Scientist: Our target is a blue (type 1) copper domain-containing protein from Hyphomicrobiales, possibly just one domain of it: MQFLRIGLALTTLAVAAPAFADSTVNVKLWDKNGDMNADAKMGLGMPANMSMAMMKIQVDKKVVPAGKVTFDVTNTSKATVHEMIVVPVTDPKKTTLPYISNENRVDEDAAGHLGEVSELDPGKSGSLTLDLKPGFYAVFCNIPDHFMNGMWATIKVQ

The starting nanobody, numbered sequentially along its chain, is: AVQLQASGGGFVQPGGSLRLSCAASGFTFSTSIMGWFRQAPGKEREFVSYIKGKTGRPYYADSVKGRFTISRDNSKNTVYLQMNSLRAEDTATYYCAKAGGSGNYLLEESYDYWGQGTQVTVSS

Folding the sequences together gives this model.
């Protein structure tokens, strides 16, 4: 009389739920002052307005998937406070935001402010996570004059 | 420890004025974003105003624009809410709050620390 031992091993396939890839966008808030030695400028008579004309926001990704997007923002300037504000845009080729001329800044409320990394001192960093739907977005600095000096970038979310 | 102590509430007739104060300690006040929220009985807490740290730039809910003024005095570590032309619907507990350096400051979740609140009652 032989007892047949049949071990039923129930192997559960652990299907890892697809982690929606949360995206990270590295953002540099930059101006010429971050690259220029102040002592050298004093000796060469370079005007301060030249350094303001050379400011920008640099992003490492211009296209990201919809969902949670984290902006890791660093102010790389050596002298100037900068910030990053996020707004939706309808046409990235015509980035026209409502502007308050006597304050030299974008009207953030009229532009549809979604969130920001506010008022970073030189060399400081901050982080912002937003749940972004498909569409186009602008990031910009709203310290007076900086938007008009070109301190903005656009991101496509798809 | 972060502490926020709101004061200046009270009873006022419609059309009257009150000034709320929020004394802050335990953090670098001069660079922090400060906000005011309010909660009427039976309602959700709602945004009233916030003020940025370095620029001092204020922002207001539509319901209070032109009537309320937020300000800060960094030498006293205090944020204020001047409330003019008060209405019965302004009756609420008013809370001051400290935000982090990022977020949407219209939203409660962008604020790390909250005061105990001060009661404003507008008698009609």
């Amino acid at each position: 009389m032989q007892f047949l031992r049949i071990g039923l091993a129930l192997t559960t396939l652990a299907v890892a739920a697809p982690a929606f890839a949360d995206s990270t966008v590295n953002v540099k808030l930059w101006d010429k002052n971050g690259d220029m030695n102040a002592d050298a400028k004093m000796g060469l008579g370079m005007p301060a307005n030249m350094s303001m004309a050379m400011m920008k926001i640099q992003v490492d990704k211009k296209v990201v998937p919809a969902g949670k997007v984290t902006f890791d923002v660093t102010n790389t300037s050596k002298a100037t406070v900068h910030e990053m504000i996020v707004v939706p845009v309808t046409d990235p080729k015509k980035t026209t935001l409502p502007y308050i001329s006597n304050e030299n800044r974008v009207d953030e409320d009229a532009a549809g402010h979604l969130g920001e990394v506010s008022e970073l001192d030189p060399g400081k960093s901050g982080s912002l996570t937003l749940d972004l739907k498909p569409g186009f977005y602008a990031v910009f600095c709203n310290i007076p004059d900086h938007f008009m000096n070109g301190m903005w970038a656009t991101i496509k979310v798809q | 420890a972060v502490q926020l102590q709101a004061s200046g509430g009270g009873f006022v007739q419609p059309g009257g004025s009150l000034r709320l104060s929020c004394a802050a300690s335990g953090f670098t006040f001069s660079t922090s974003i400060m906000g005011w929220f309010r909660q009427a009985p039976g309602k959700e807490r709602e945004f009233v105003s916030y003020i940025k740290g370095k620029t001092g730039r204020p922002y207001y809910a539509d319901s209070v624009k032109g009537r309320f003024t937020i300000s800060r005095d960094n030498s006293k570590n205090t944020v204020y809410l001047q409330m003019n032309s008060l209405r019965a619907e302004d009756t609420a507990t008013y809370y001051c709050a400290k935000a982090g350096g990022s977020g949407n400051y219209l939203l409660e979740e962008s604020y790390d620390y909250w005061g105990q609140g001060t009661q404003v009652t507008v008698s009609s």

Where does it sit?

Colleague: On an acidic surface around the target strand running from Leu114 to Ser118, using CDR2 and CDR3. All structures and outcomes here reflect computed predictions of the interface, not laboratory measurements.

Scientist: The start is our first reference. In its CDR3, Ser102 rests against target Val117 and hydrogen-bonds to the Ser127 backbone. What does S102L do?

Colleague: It is predicted to be severely damaging. The mutant cannot be placed reliably on the target, so contacts offer no explanation.

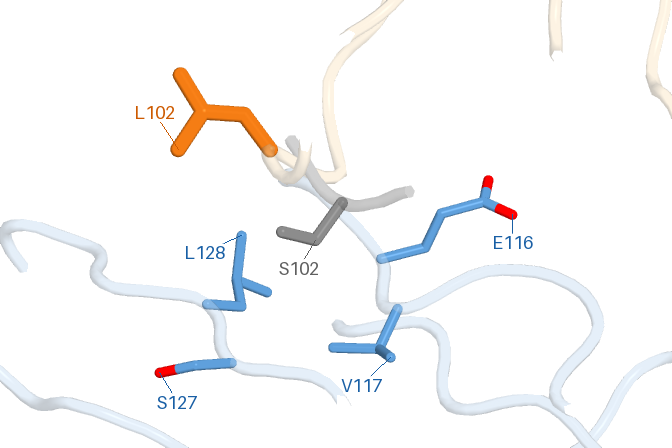
S102L is overlaid on the earlier pose, with the old side chain gray, the new one orange, and target Glu116, Val117, Ser127 and Leu128 blue. Each close-up shows one of several predicted models, with close polar atoms joined by dashes; the discussion ignores those that don't recur across predictions.

Scientist: And S102K, at the same serine?

Colleague: That is also predicted to be very damaging. Lysine only grazes target Ser127, losing the packing and hydrogen bond, which this reference may depend on.

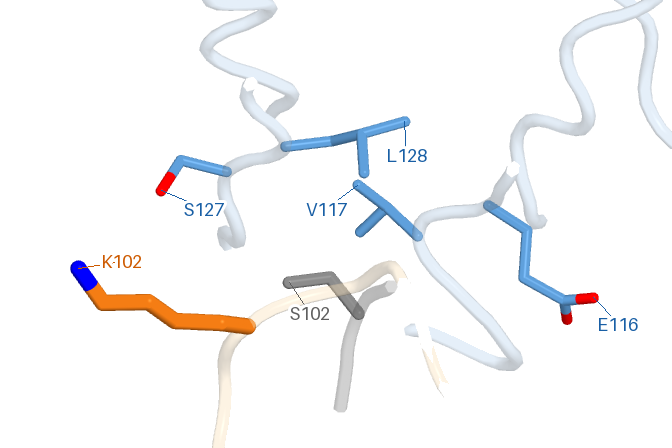
S102K is shown with target Glu116, Val117, Ser127 and Leu128.

Scientist: In CDR2, the Gly53 backbone hydrogen-bonds to target Glu119. What about G53A?

Colleague: The substitution is predicted to be advantageous, and this mutant becomes the reference. The bond is unchanged. Alanine allows fewer backbone shapes than glycine, so it may steady the loop.

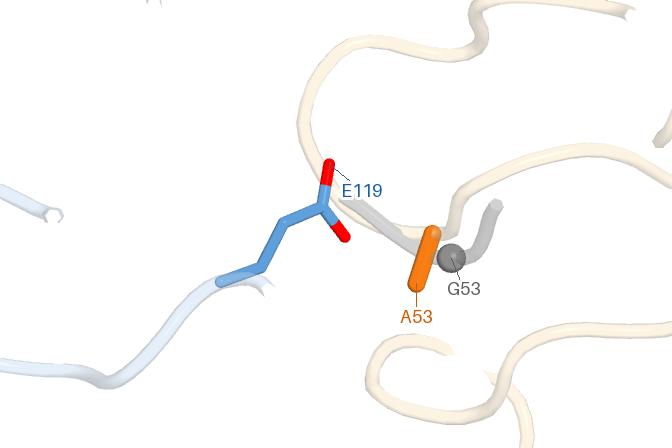
G53A is shown beside target Glu119.

Scientist: Binder Gly103 makes a backbone-to-backbone hydrogen bond with target Glu116. How does G103S fare?

Colleague: It is predicted to be strongly damaging. That bond survives, and binder Lys65 gains a salt bridge to target Asp109, but binder Gly101 and Ser102 lose their bonds to target Ser118 and Ser127. A side chain here may disturb how CDR3 lies along the strand.

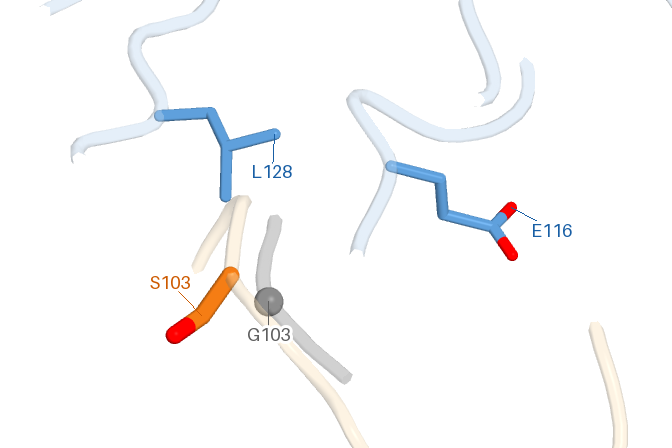
G103S appears with target Glu116 and Leu128.

Scientist: Binder Tyr50 only brushes target Glu108 and Glu116. What happens with Y50H?

Colleague: The prediction is that it is highly damaging. Histidine makes no lasting contact. Salt bridges to target Glu83 and Glu108 pass from binder Lys52 to Arg57, and binder Tyr59 stops packing against Glu108. Tyr50 may therefore help position its neighbours.

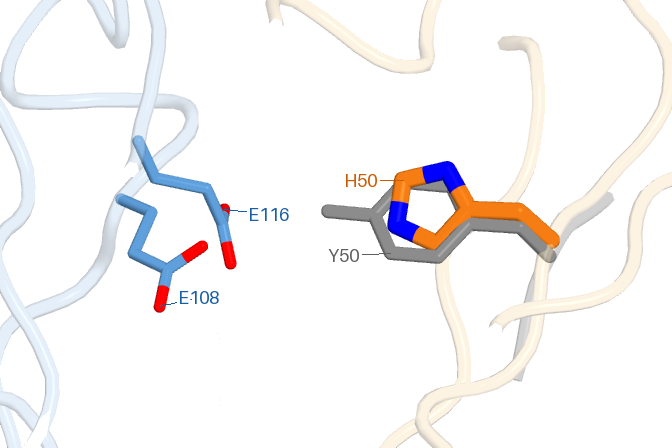
Y50H is drawn with target Glu108 and Glu116.

Scientist: Binder Lys54 lies against target Val81 and Glu119, bonds to Glu119 through its backbone, and forms a salt bridge with Asp121. What about K54N?

Colleague: It is predicted to be very damaging. Asparagine keeps only the Glu119 contacts. The pose shifts, making some new contacts but breaking hydrogen bonds to target Glu108 and Ser118. Lysine probably supplies both the length to reach Val81 and the charge to pair with Asp121.

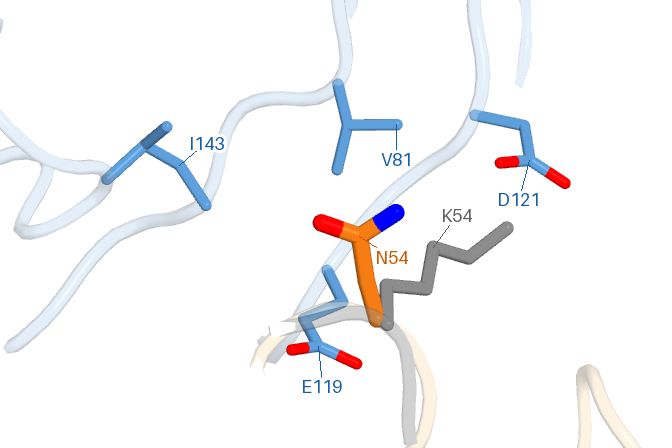
K54N is shown among target Val81, Glu119, Asp121 and Ile143.

Scientist: Back at binder Ser102, against target Val117 and Ser127, what does S102T do?

Colleague: This is predicted to be severely damaging. Threonine keeps both contacts and adds packing against target Gly126, while binder Gly101 loses its bond to target Ser118. The extra methyl may nudge the loop, though the contacts hardly explain so large an effect.

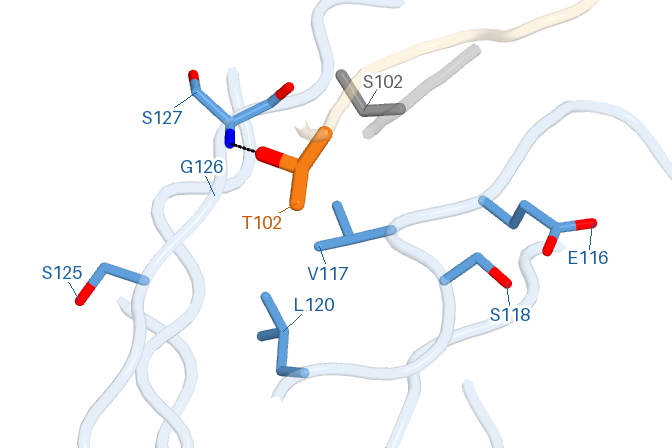
S102T appears with target residues including Val117, Ser118, Gly126 and Ser127.

Scientist: What about G103R, at the glycine paired with target Glu116?

Colleague: It is predicted to be strongly damaging. Arginine merely skims target Glu116 and Leu128. Despite new contacts from CDR2, the backbone bonds to target Glu116 and Ser118 disappear, as does a hydrogen bond to Glu108. Bulk here probably hinders close approach to the strand.

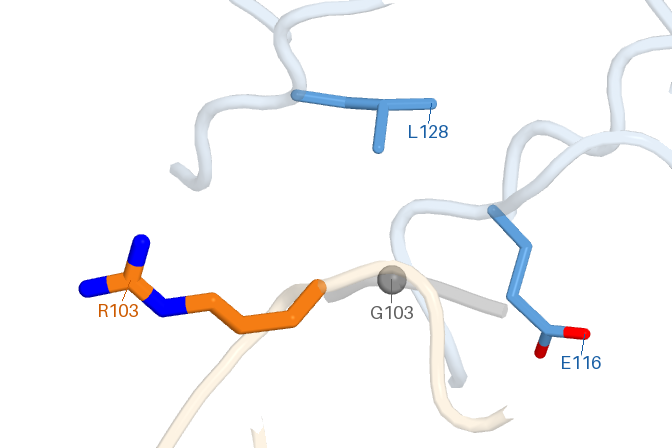
G103R is shown with target Glu116 and Leu128.

Scientist: Binder Arg57 lies against target Arg105, close to its positive charge. How does R57F fare?

Colleague: It is predicted to be advantageous, giving a new reference. Phenylalanine packs against target Glu103, Arg105 and Pro144, and binder Lys54 gains a bond to the target's Glu119 backbone. The ring likely removes repulsion while covering the nonpolar parts of those side chains.

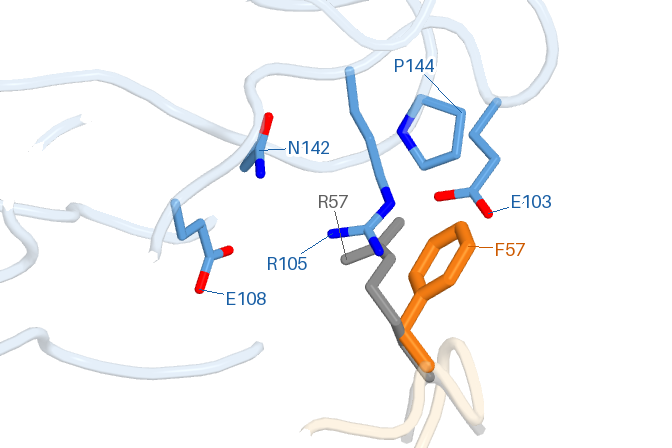
R57F is drawn with target Glu103, Arg105, Glu108, Asn142 and Pro144.

Scientist: Leu106 in CDR3 has no consistent contact with the target. What about L106R?

Colleague: This substitution is predicted to be advantageous and joins the reference. Arginine forms a salt bridge with target Asp109, although binder Asn104 stops packing against target Leu114. A long, positive side chain seems to reach an acid that leucine cannot use.

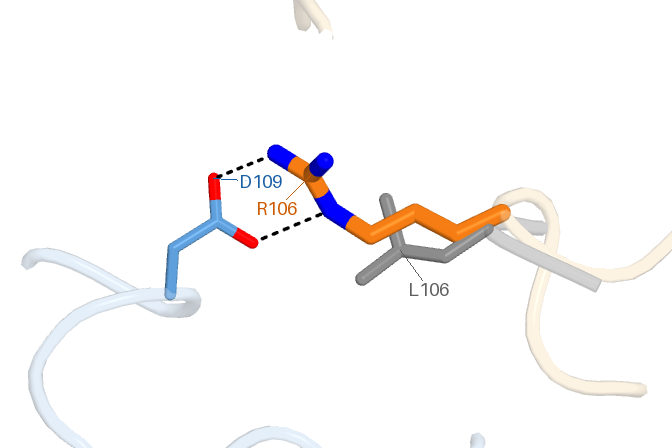
L106R is shown beside target Asp109.

Scientist: Binder Asn104 now lightly touches target His113, Leu114 and Gly115. What does N104D do?

Colleague: It is predicted to be tolerated, with no clear change, so the reference stays. Aspartate makes the same faint contacts, and binder Arg106 gains a bond to the target's His113 backbone. This side chain probably contributes little.

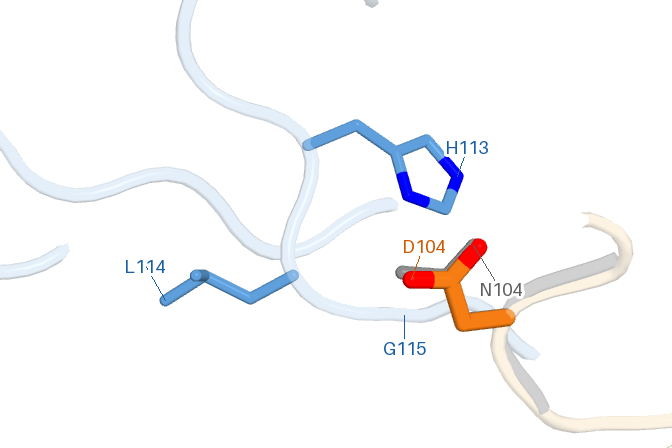
N104D appears with target His113, Leu114 and Gly115.

Scientist: And F57E, replacing the ring that covers target Glu103, Arg105 and Pro144?

Colleague: That is predicted to be damaging. Glutamate packs against Arg105 and forms a salt bridge with it, but sits near negative Glu103 and loses Pro144. Either charge meets a like charge in this patch, which may be why the neutral ring does better.

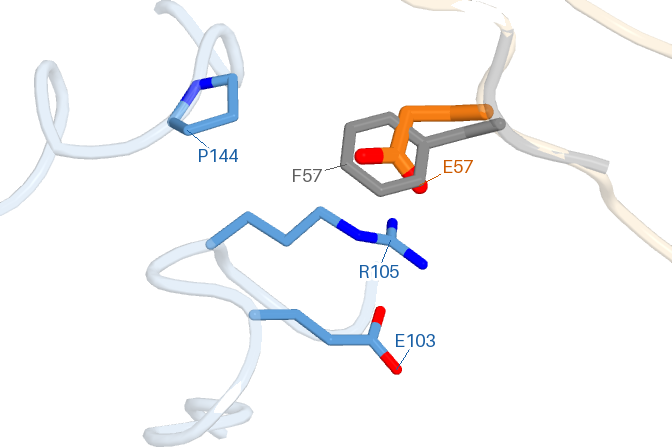
F57E is shown with target Glu103, Arg105 and Pro144.

Scientist: Binder Tyr105 rests on target Glu116 and Ser118. How about Y105P?

Colleague: Proline is predicted to be tolerated, leaving the reference as it is. It keeps the Glu116 packing, while binder Ile33 and Gly101 add contacts to target Ser118, and binder Asn104 bonds to target His113. These may offset the missing ring.

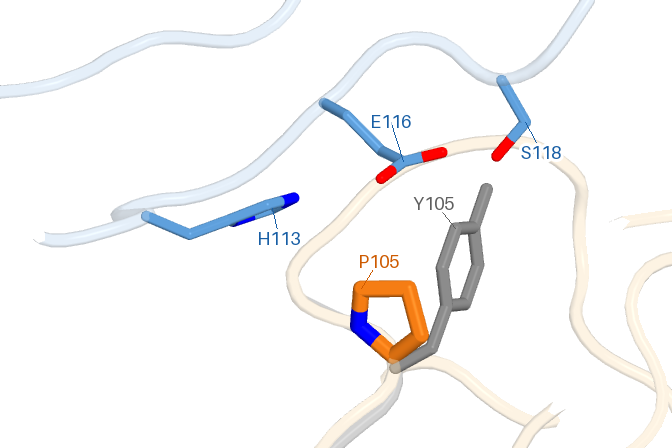
Y105P is drawn with target His113, Glu116 and Ser118.

Scientist: And Y105K, at that same tyrosine?

Colleague: It too is predicted to be tolerated, and is not kept. Lysine barely reaches target Ser118, and binder Ser102 loses its packing against target Val117. The ring appears dispensable.

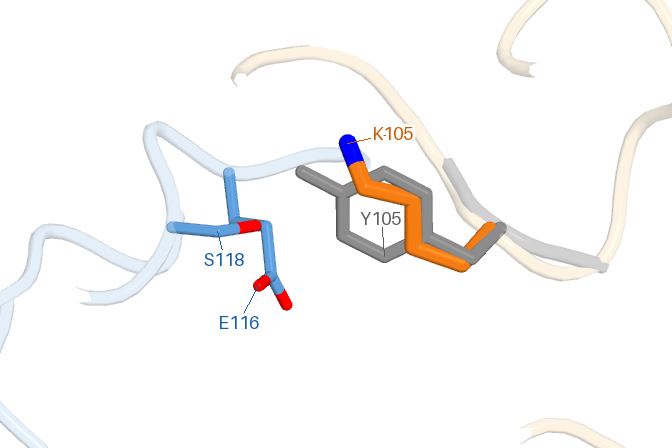
Y105K appears with target Glu116 and Ser118.

Scientist: Binder Gly103 still pairs with target Glu116. What does G103R do in this reference?

Colleague: It is predicted to be damaging, though less so than before. The Glu116 bond holds, but binder Gly101 again loses its bond to target Ser118, suggesting that the loop still fits best with glycine.

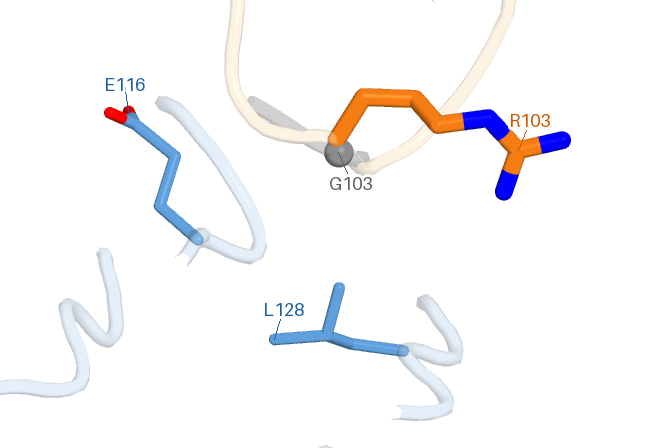
G103R is drawn beside target Glu116 and Leu128.

Scientist: And S102K in this reference, where the serine still contacts target Val117 and Ser127?

Colleague: Here it is predicted to be tolerated, though serine stays. Lysine loses the Val117 packing but bonds to the Ser127 backbone. Perhaps the substitutions adopted since the earlier lysine mutant make the pose less dependent on this position.

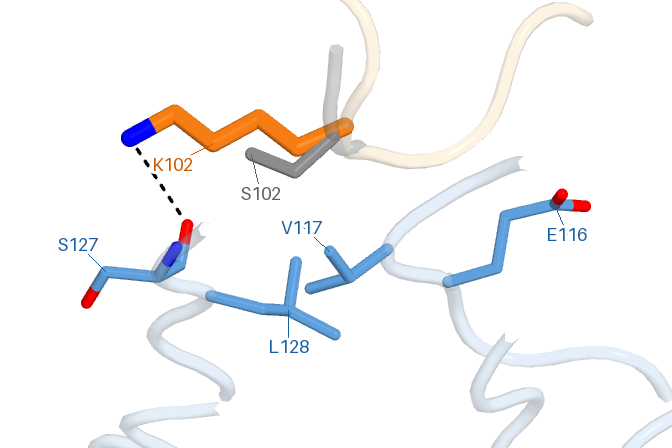
S102K appears among target Glu116, Val117, Ser127 and Leu128.

Scientist: Binder Gly101 shares a backbone hydrogen bond with target Ser118. What about G101K?

Colleague: It is predicted to be tolerated, without displacing the reference. The bond goes, and lysine only grazes target Val117 and Ser118. Losing this bond alone therefore probably does not explain the Gly103 mutants.

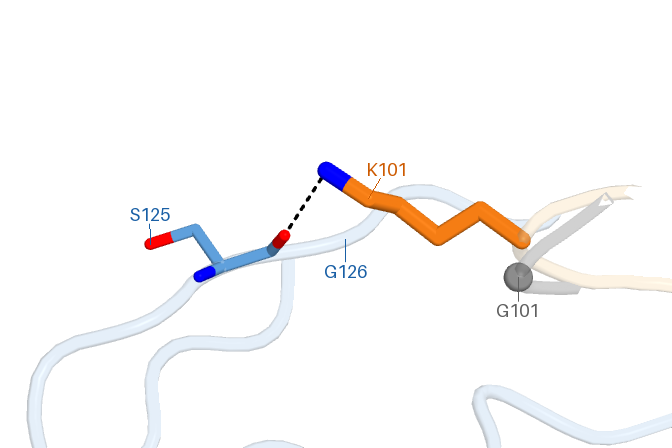
G101K is shown with target Ser125 and Gly126.

Scientist: And G101S, at the same glycine?

Colleague: Serine is likewise predicted to be tolerated, with no gain. It also trades the bond for faint contact with target Val117 and Ser118, suggesting that this reference can spare it.

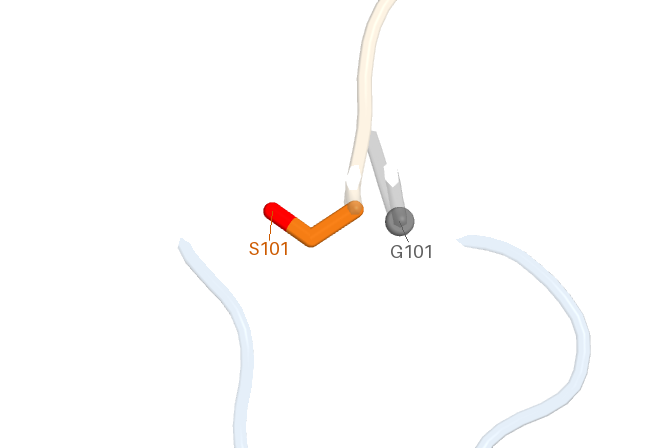
G101S is shown with no target residue near enough to draw.

Scientist: Which design comes out best overall?

Colleague: The one carrying G53A, R57F and L106R. Together they are predicted to be strongly advantageous over the start, with a confidently modelled interface: AVQLQASGGGFVQPGGSLRLSCAASGFTFSTSIMGWFRQAPGKEREFVSYIKAKTGFPYYADSVKGRFTISRDNSKNTVYLQMNSLRAEDTATYYCAKAGGSGNYRLEESYDYWGQGTQVTVSS

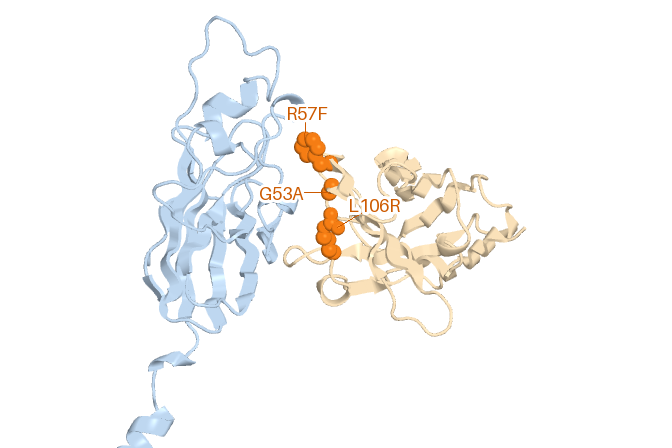
The final complex has the target in pale blue and the binder in pale orange, with side chains that differ from the start as orange spheres.

Scientist: So what does this target want from a binder?

Colleague: The predictions favor long, positive side chains facing its acids: binder Lys52 at target Glu83, Glu108 and Glu116, Lys54 at target Asp121, and Arg106 at target Asp109. The mixed-charge patch opposite binder position 57 instead favors a neutral ring over arginine or glutamate.

In CDR2, Ala53, Lys54 and Thr55 hold target Glu119 through their backbones, Tyr59 bonds to target Arg105 and Glu108, and Tyr50 seems to provide support. In CDR3, the predictions favor Gly103 against target Glu116, with serine the safest choice at 102. Binder positions 101, 104 and 105 are more forgiving, at least in the final design.

They argue against adding a side chain at binder position 103, shortening and neutralizing Lys54, or assuming that a residue with little direct contact, such as Tyr50, is free to change.